# Antibody variants against an FH2 domain-containing protein

The target is an FH2 domain-containing protein from Heteroderinae, possibly one domain of it.

Target sequence: MFCCGLLDKSELPDHLASALPADVVASINTLLGNKSLSREQKAQQIDDILKTVPDEVLEKLPEPPHFAQLPTEVKDHLKQMRRDCKHKSIAEKKEAFKAYLGTLPPEQQAILMKEMK

Starting antibody Fv, numbered sequentially along each chain: VH: EVQLVQSGAEVKKPGSSVKVSCKASGGIFRNNAFSWVRQAPGQGLEWMGAIIPYYDKTNYAQKFQGRVTITADESTSTAYMELSSLRSEDTAVYYCARQLYPPGGFDYWGQGTLVTVSS VL: NFMLTQPHSVSESPGKTVTISCTRSSGSIDDNDVQWYQQRPGSAPTTVIYEDFPRFSGVPDRFSGSIDSSSNSASLTISGLKTEDEADYYCQSYDDSTKYVVFGGGTKLTVL

The predicted pose of the binder on its target:
Amino acid sequence: MFCCGLLDKSELPDHLASALPADVVASINTLLGNKSLSREQKAQQIDDILKTVPDEVLEKLPEPPHFAQLPTEVKDHLKQMRRDCKHKSIAEKKEAFKAYLGTLPPEQQAILMKEMK
Amino acid sequence: EVQLVQSGAEVKKPGSSVKVSCKASGGIFRNNAFSWVRQAPGQGLEWMGAIIPYYDKTNYAQKFQGRVTITADESTSTAYMELSSLRSEDTAVYYCARQLYPPGGFDYWGQGTLVTVSS
Amino acid sequence: NFMLTQPHSVSESPGKTVTISCTRSSGSIDDNDVQWYQQRPGSAPTTVIYEDFPRFSGVPDRFSGSIDSSSNSASLTISGLKTEDEADYYCQSYDDSTKYVVFGGGTKLTVL
């Protein structure tokens, strides 16, 4: 799931930029710096770029700091959701994530929501 | 779709108690927090307290400590708020609201329950 | 314990943009997310800005929230104002020390 806090930045953080193909990083950074695009337009076009990235590359990205506290089955479910929802709209992805989030204990919900920042 | 449906309006005398229900559907009841928020006529929103059914844990605003009791029944997916020793200033619309991830905000609200306290 | 202060009322013409402020009295506005609720006359509140899920399903993209750490405030901005936007607006945050929900006093938006 793509972090909403990223859309407020002018470029990818170093830890993400170093883990993605250089052409993907360049394309995303161009979008993030484009003042003509709305937040929603940036999110859509970044999502379109990320659809071209192999799942094995996305799954090797550094885990967010609090993910160590999540059960392995929750992490595996999130990986499978990313694969299953890859070509769905952003609205559909957000709805699926919110539905899954509500099935988890409150403590795990809080962890996942921290990582969306 | 999550829905919160509250019990009907009530007219109460000073010194009595009222118990308002809030039935949740379309989600997993026990995993989310439920708050009670009231609004006196022409006034703003006032938080009264919350319950997290998963932990059976309540938290009450200091103003209502000792007069409010919030409970949950997982078998019916229903939260309850009981306010005792009613006074005329307790006349208000009482809302329940679902809090997704604590301490997150409210994503769904009930329709409200008018409680009128008059002699 | 902190308070959230909103202007009592704001007004603007249809098609224009309005900003409603929400200022935190003590501690940092950055400590917890700020949510925004809309309440039309005679109706229950509805969620407009849910910071981690910006614009709850069905909320127009002309509604946006922002944080200004230097003024210790949050803002709700509504562009392209419509007469249907006439409502009361409340900000809300969470006090970690008491575990209390804190509402702003509310702002009445009039669309002239």
């Amino acid at each position: 799931m793509f972090c909403c806090g990223l859309l407020d930045k002018s470029e990818l953080p170093d830890h993400l930029a170093s883990a993605l193909p250089a052409d993907v990083v360049a394309s995303i950074n161009t979008l993030l710096g484009n003042k003509s695009l709305s937040r929603e337009q940036k999110a859509q076009q970044i999502d379109d770029i990320l659809k071209t990235v192999p799942d094995e590359v996305l799954e090797k990205l550094p885990e967010p700091p609090h993910f160590a506290q999540l059960p392995t089955e929750v992490k595996d479910h999130l990986k499978q959701m990313r694969r299953d929802c890859k070509h769905k709209s952003i609205a559909e992805k957000k709805e699926a994530f919110k539905a899954y989030l509500g099935t988890l204990p409150p403590e795990q919900q809080a962890i996942l929501m921290k990582e969306m920042k | 779709e999550v829905q919160l449906v509250q019990s009907g309006a009530e007219v109460k005398k000073p010194g009595s108690s009222v118990k308002v229900s809030c039935k949740a559907s379309g989600g997993i009841f026990r995993n989310n927090a439920f708050s009670w928020v009231r609004q006196a006529p022409g006034q703003g929103l006032e938080w009264m307290g919350a319950i997290i059914p998963y932990y059976d844990k309540t938290n009450y605003a200091q103003k209502f400590q000792g007069r409010v009791t919030i409970t949950a029944d997982e078998s019916t997916s229903t939260a309850y708020m009981e306010l005792s020793s009613l006074r005329s200033e307790d006349t208000a619309v009482y809302y329940c609201a679902r809090q997704l991830y604590p301490p997150g905000g409210f994503d769904y609200w009930g329709q409200g329950t008018l409680v009128t306290v008059s002699s | 314990n902190f308070m959230l202060t909103q202007p009592h009322s704001v007004s603007e013409s249809p098609g224009k943009t309005v900003t409603i402020s929400c200022t935190r009295s003590s501690g940092s506005i950055d400590d917890n997310d700020v949510q925004w609720y809309q309440q039309r006359p005679g109706s229950a509140p509805t969620t407009v800005i849910y910071e981690d899920f910006p614009r709850f399903s069905g909320v127009p993209d002309r509604f946006s929230g922002s944080i200004d750490s230097s003024s210790n405030s949050a803002s709700l901005t509504i562009s392209g104002l419509k007469t249907e936007d006439e409502a009361d607006y409340y900000c809300q945050s969470y006090d970690d020390s008491t575990k209390y929900v804190v509402f702003g006093g509310g702002t009445k938006l009039t669309v002239l």

All structures and binding effects here are computed rather than measured, and may be mistaken.

## Variant 1

The starting antibody has no reliable pose, so its contacts are unknown. Up, down, or flat: predicted binding after heavy-chain I28S/light-chain D33W, in CDR-H1 and CDR-L1?

Down. The pose stays uncertain, leaving no contacts to explain the drop.

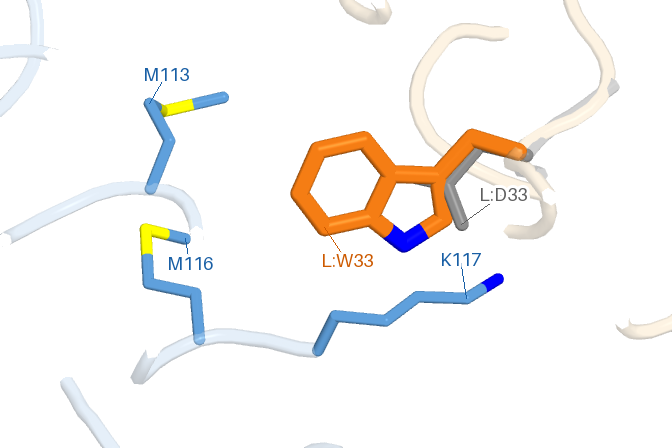
Light-chain D33W near target M113, M116 and K117, with the old binder overlaid on the new pose (old side chain gray, new orange, target blue). Only one of the repeated predictions is pictured each time, with dashes for its possible hydrogen bonds; the description keeps to bonds found in a majority of the models.

## Variant 2

Again the old contacts are unknown. How does heavy-chain Y101I/light-chain P54I, in CDR-H3 and CDR-L2, alter the modelled interaction?

It is greatly enhanced, and this becomes the parent sequence. Heavy-chain I101 rests against target P106 and Q109, and light-chain I54 against target A91 and K94. Both plausibly supply nonpolar packing, though their contributions cannot be separated.

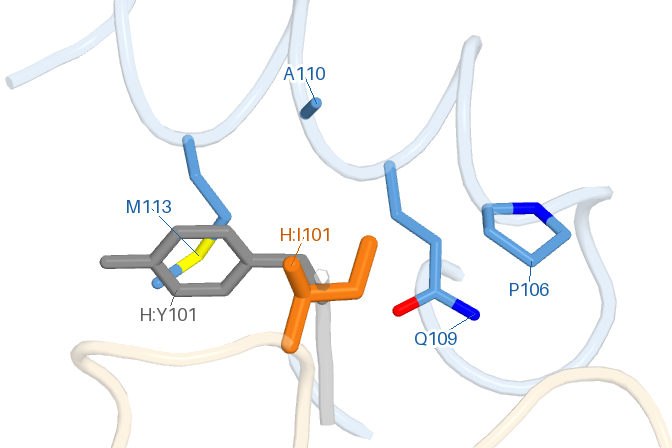
Heavy-chain Y101I near target P106, Q109, A110 and M113.

## Variant 3

Heavy-chain L100 in CDR-H3 contacts target K98 and L101; light-chain F56 in CDR-L2 has no lasting contact. What's the likely effect of L100F/F56P?

A predicted gain in binding, so both swaps carry forward. F100 keeps target K98, P56 stays free, and heavy-chain N32 loses a hydrogen bond. The contacts do not clearly explain the gain.

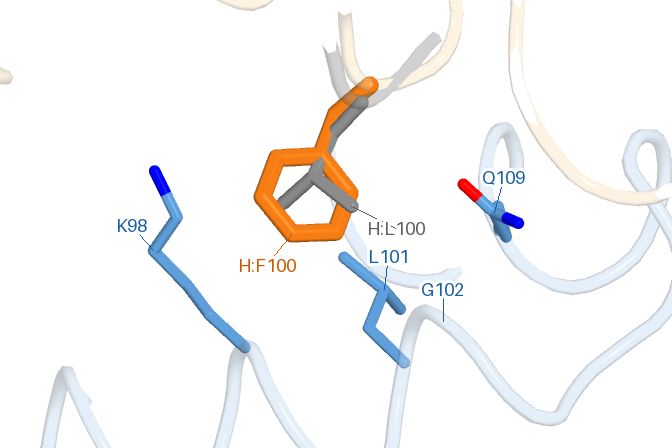
Heavy-chain L100F near target K98 and L101.

## Variant 4

In light-chain CDR-L2, D52 forms a salt bridge with target R39, and S57 grazes target E95. Does D52W/S57N make the modelled binder stickier?

No, far less sticky. W52 only brushes R39, while N57 settles against E95. Losing the charge pair is the likely cost.

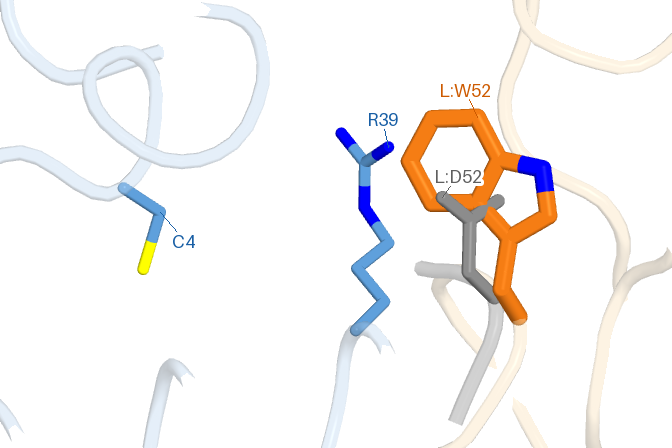
Light-chain D52W near target C4 and R39.

## Variant 5

Heavy-chain F100 contacts target K98, and light-chain I54 meets target A91 and K94. Is F100L/I54G predicted to be affinity-enhancing, affinity-reducing, or neutral?

Strongly affinity-reducing. L100 resumes its earlier contacts, but G54 hardly reaches K94, and light-chain E51 and F53 lose packing. Removing the isoleucine side chain may loosen CDR-L2.

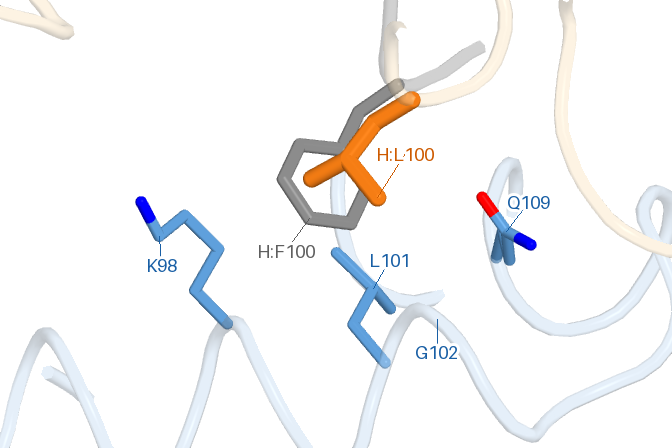
Heavy-chain F100L near target K98 and L101.

## Variant 6

Heavy-chain N31 in CDR-H1 hydrogen-bonds to the target backbone at G102, T103 and L104. Light-chain F53 in CDR-L2 nestles among target L7, R39, E40 and A43. Is N31T/F53R a stronger or weaker predicted binder than the parent sequence?

A much weaker one, with no dependable pose. Threonine may not reach that backbone, and arginine may repel R39.

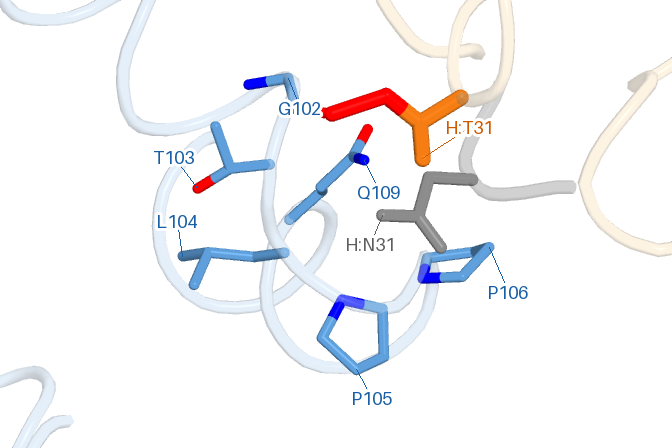
Heavy-chain N31T near target G102, T103 and L104.

## Variant 7

Heavy-chain N32 in CDR-H1 skims target G102 and Q109. Up, down, or flat: predicted binding after N32F?

Up, and this lone swap joins the parent sequence. F32 lies against G102, where the absence of a side chain probably leaves room for a ring. Heavy-chain Y54 gains a hydrogen bond to target E107 and heavy-chain P102 meets target Q109, although heavy-chain N31 and Y55 each lose a hydrogen bond.

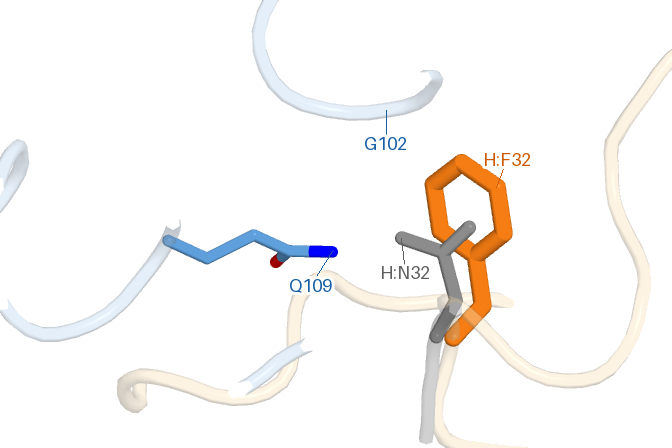
Heavy-chain N32F near target G102 and Q109.

## Variant 8

Heavy-chain I28 contacts target T103; light-chain E51 in CDR-L2 forms salt bridges with target K94 and K98. How does I28H/E51Y alter the modelled interaction?

It is greatly diminished. H28 touches target G102 and T103. Y51 still meets K94 but cannot offset either lysine's charge, probably the main loss.

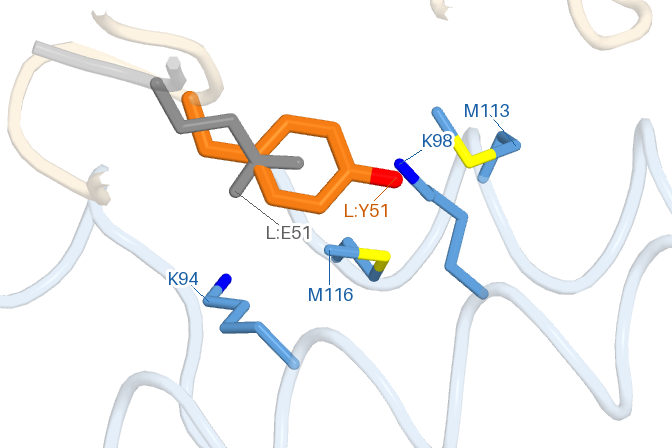
Light-chain E51Y near target K94 and K98.

## Variant 9

Heavy-chain R30 in CDR-H1 grazes target P106, while light-chain I54 contacts target A91 and K94. What's the likely effect of R30L/I54V?

No real change in predicted binding, so the parent sequence stays. Both positions keep their contacts, and valine, branched like isoleucine, seems sufficient.

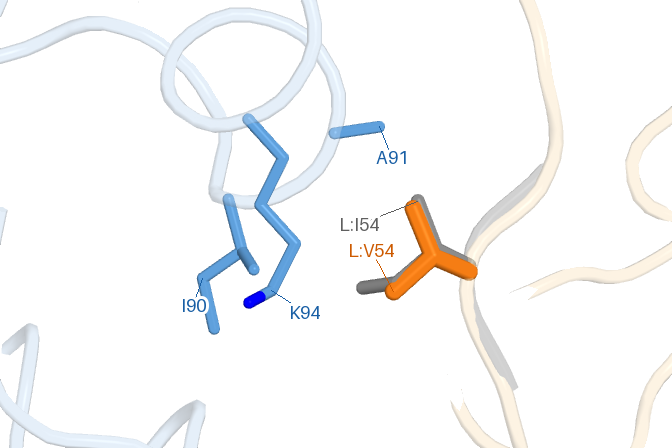
Light-chain I54V near target I90, A91 and K94.

## Variant 10

Heavy-chain I28 touches target T103, and light-chain E51 pairs with target K94 and K98. Does I28L/E51F make the modelled binder stickier?

No, less sticky. L28 keeps T103, and F51 lies against target K94 and M113. Nonpolar contact apparently cannot replace the salt bridges.

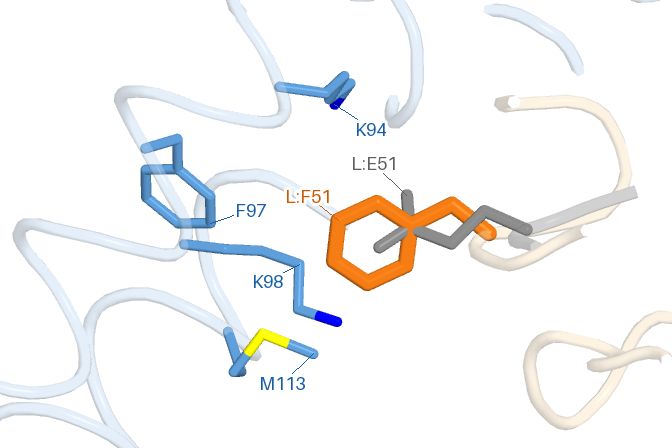
Light-chain E51F near target K94, K98 and M113.

## Variant 11

Heavy-chain I28 rests on target T103; light-chain framework residue Y50 brushes target A91, K94 and E95. Is I28A/Y50E predicted to be affinity-enhancing, affinity-reducing, or neutral?

Strongly affinity-reducing. E50 gains a salt bridge to target K98, but A28 loses T103, and heavy-chain contacts with target E107 and Q109 are lost. These losses seem to outweigh the new charge pair.

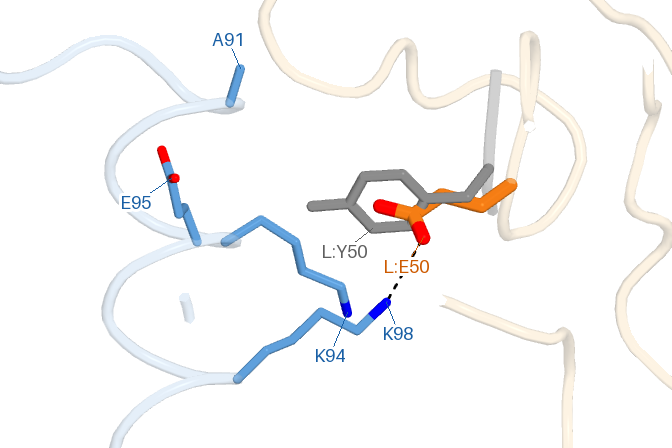
Light-chain Y50E near target K94, E95 and K98.

## Variant 12

Heavy-chain F32 covers target G102, and light-chain I54 meets target A91 and K94. Is F32Y/I54Q a stronger or weaker predicted binder than the parent sequence?

A much weaker one. Y32 keeps G102, but Q54 loses A91, and heavy-chain Y54 releases target E107. Polar glutamine probably suits the alanine surface poorly.

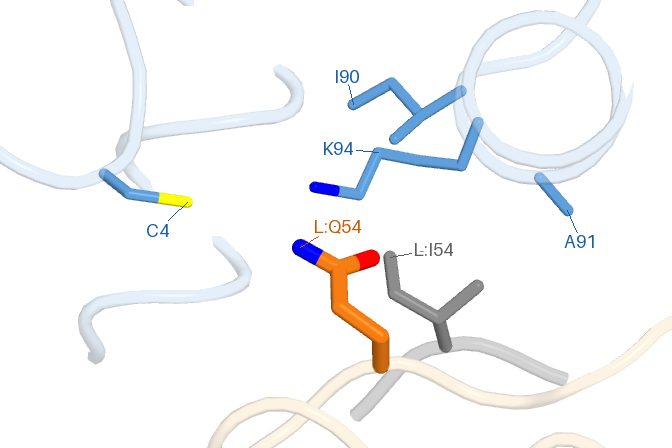
Light-chain I54Q near target I90, A91 and K94.

## Variant 13

Heavy-chain Y55 in CDR-H2 contacts target P106; light-chain R55 in CDR-L2 skims target E40 and A91. Up, down, or flat: predicted binding after Y55H/R55S?

Flat, and neither swap is kept. S55 still grazes A91. H55 hydrogen-bonds to target E107 as heavy-chain Y54 lets go, perhaps an even trade.

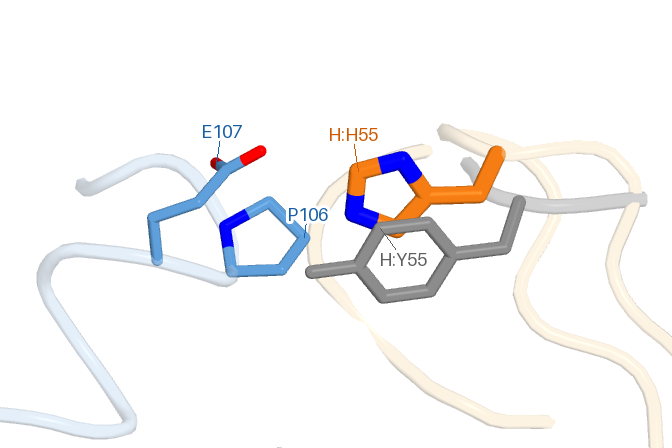
Heavy-chain Y55H near target P106 and E107.

## Variant 14

Heavy-chain Y54 in CDR-H2 contacts target P106 and hydrogen-bonds to target E107; light-chain R55 brushes target E40 and A91. How does Y54F/R55F alter the modelled interaction?

It is greatly diminished, and the pose becomes uncertain. Phenylalanine lacks the hydroxyl that could bond to E107, but either swap may be responsible.

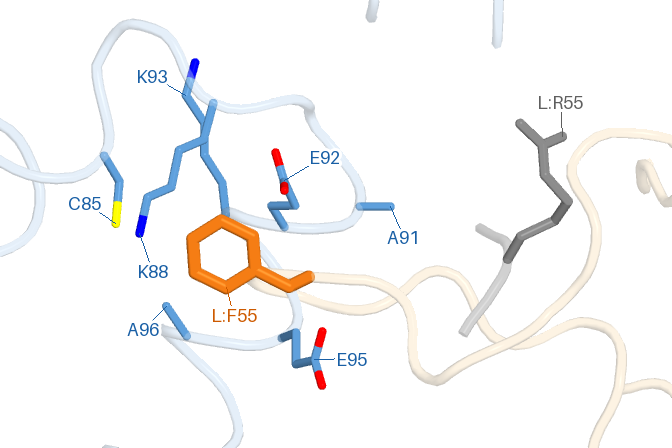
Light-chain R55F, overlaid on the earlier pose, near target K88, A91, E92 and E95.

## Variant 15

Heavy-chain N31 hydrogen-bonds to the target backbone at G102 and L104, and heavy-chain I101 contacts target P106. What's the likely effect of N31V/I101L?

A large predicted loss in binding, with no trustworthy pose. Valine's side chain cannot hydrogen-bond, a plausible cause, though leucine's different shape may contribute.

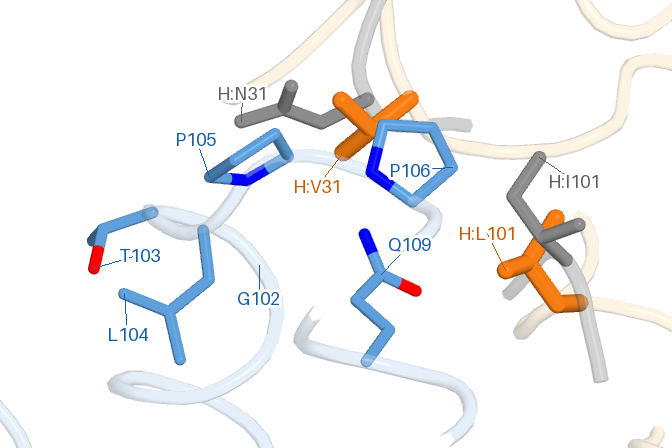
Heavy-chain N31V/I101L, overlaid on the earlier pose, near target G102, L104 and P106.

## Variant 16

Light-chain E51 pairs with target K94 and K98, and light-chain D52 with target R39. Does E51A/D52L make the modelled binder stickier?

No, far less sticky. A51 holds no stable contact, and L52 merely grazes target C4. Heavy-chain D107 picks up a salt bridge to K98, apparently too little to replace both acids.

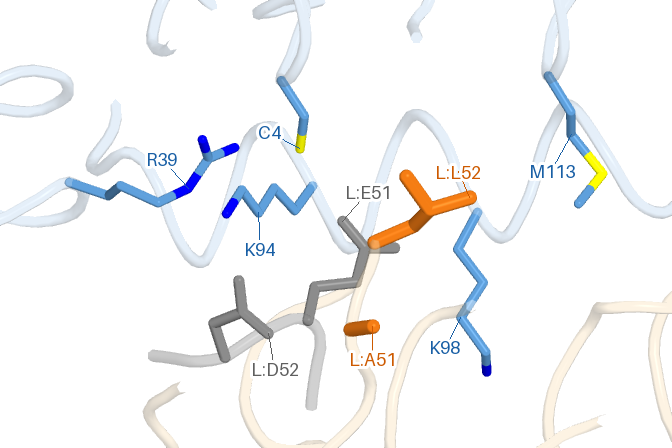
Light-chain E51A/D52L near target R39, K94 and K98.

## Variant 17

Heavy-chain F32 rests on target G102, and light-chain I54 on target A91 and K94. Is F32Y/I54L predicted to be affinity-enhancing, affinity-reducing, or neutral?

Affinity-reducing. Y32 keeps G102, L54 misses A91, and heavy-chain Y54 loses target E107. Variant 12 differs only in having glutamine here and falls further, suggesting a preference for nonpolar side chains.

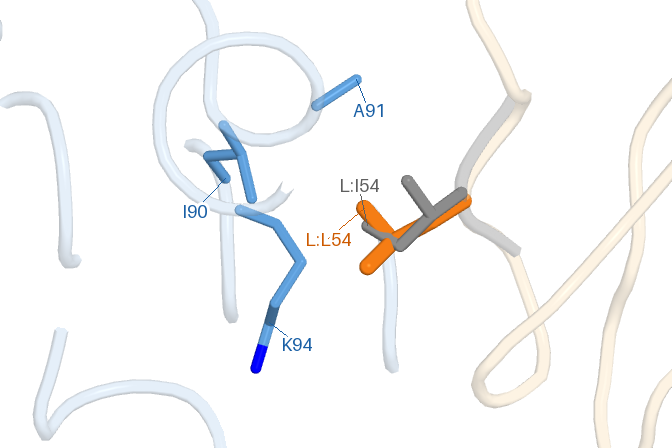
Light-chain I54L near target I90, A91 and K94.

## What the predictions favor

Variant 7 is the best design, predicted to bind far better than the start. It carries heavy-chain N32F/L100F/Y101I and light-chain P54I/F56P.

Final sequence: VH: EVQLVQSGAEVKKPGSSVKVSCKASGGIFRNFAFSWVRQAPGQGLEWMGAIIPYYDKTNYAQKFQGRVTITADESTSTAYMELSSLRSEDTAVYYCARQFIPPGGFDYWGQGTLVTVSS VL: NFMLTQPHSVSESPGKTVTISCTRSSGSIDDNDVQWYQQRPGSAPTTVIYEDFIRPSGVPDRFSGSIDSSSNSASLTISGLKTEDEADYYCQSYDDSTKYVVFGGGTKLTVL

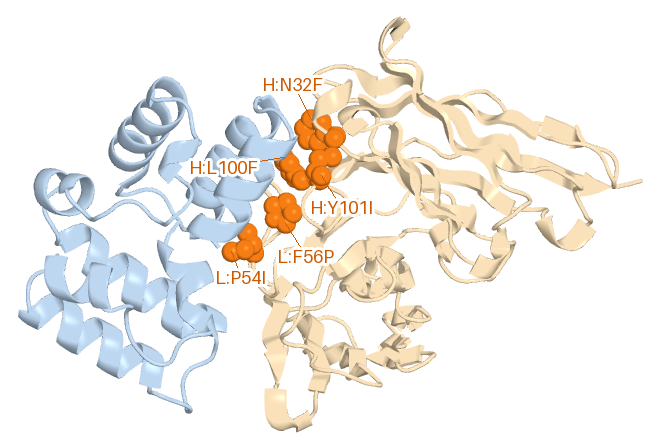
The final complex, target pale blue and binder pale orange, with side chains that differ from the start as orange spheres.

On the light chain, the predictions favor acids at 51 and 52, facing target K94, K98 and R39, and phenylalanine at 53 against target L7 and A43. Light-chain 54 suits isoleucine or valine, which both reach target A91. Light-chain D33 adds a salt bridge to target K117.

On the heavy chain, they favor asparagine at 31 to hydrogen-bond with the target backbone, phenylalanine at 32 over target G102, and a hydrogen-bond donor at 54 or 55 for target E107. Heavy-chain I28, F100, I101 and P102 provide nonpolar packing along the target stretch from K98 to M113.

The predictions discourage trading the light-chain acids for hydrophobic bulk, putting arginine at light-chain 53 or glycine or glutamine at light-chain 54, and replacing heavy-chain N31. Because most swaps come in pairs, these preferences are largely inferred, with the most direct support for heavy-chain N32F.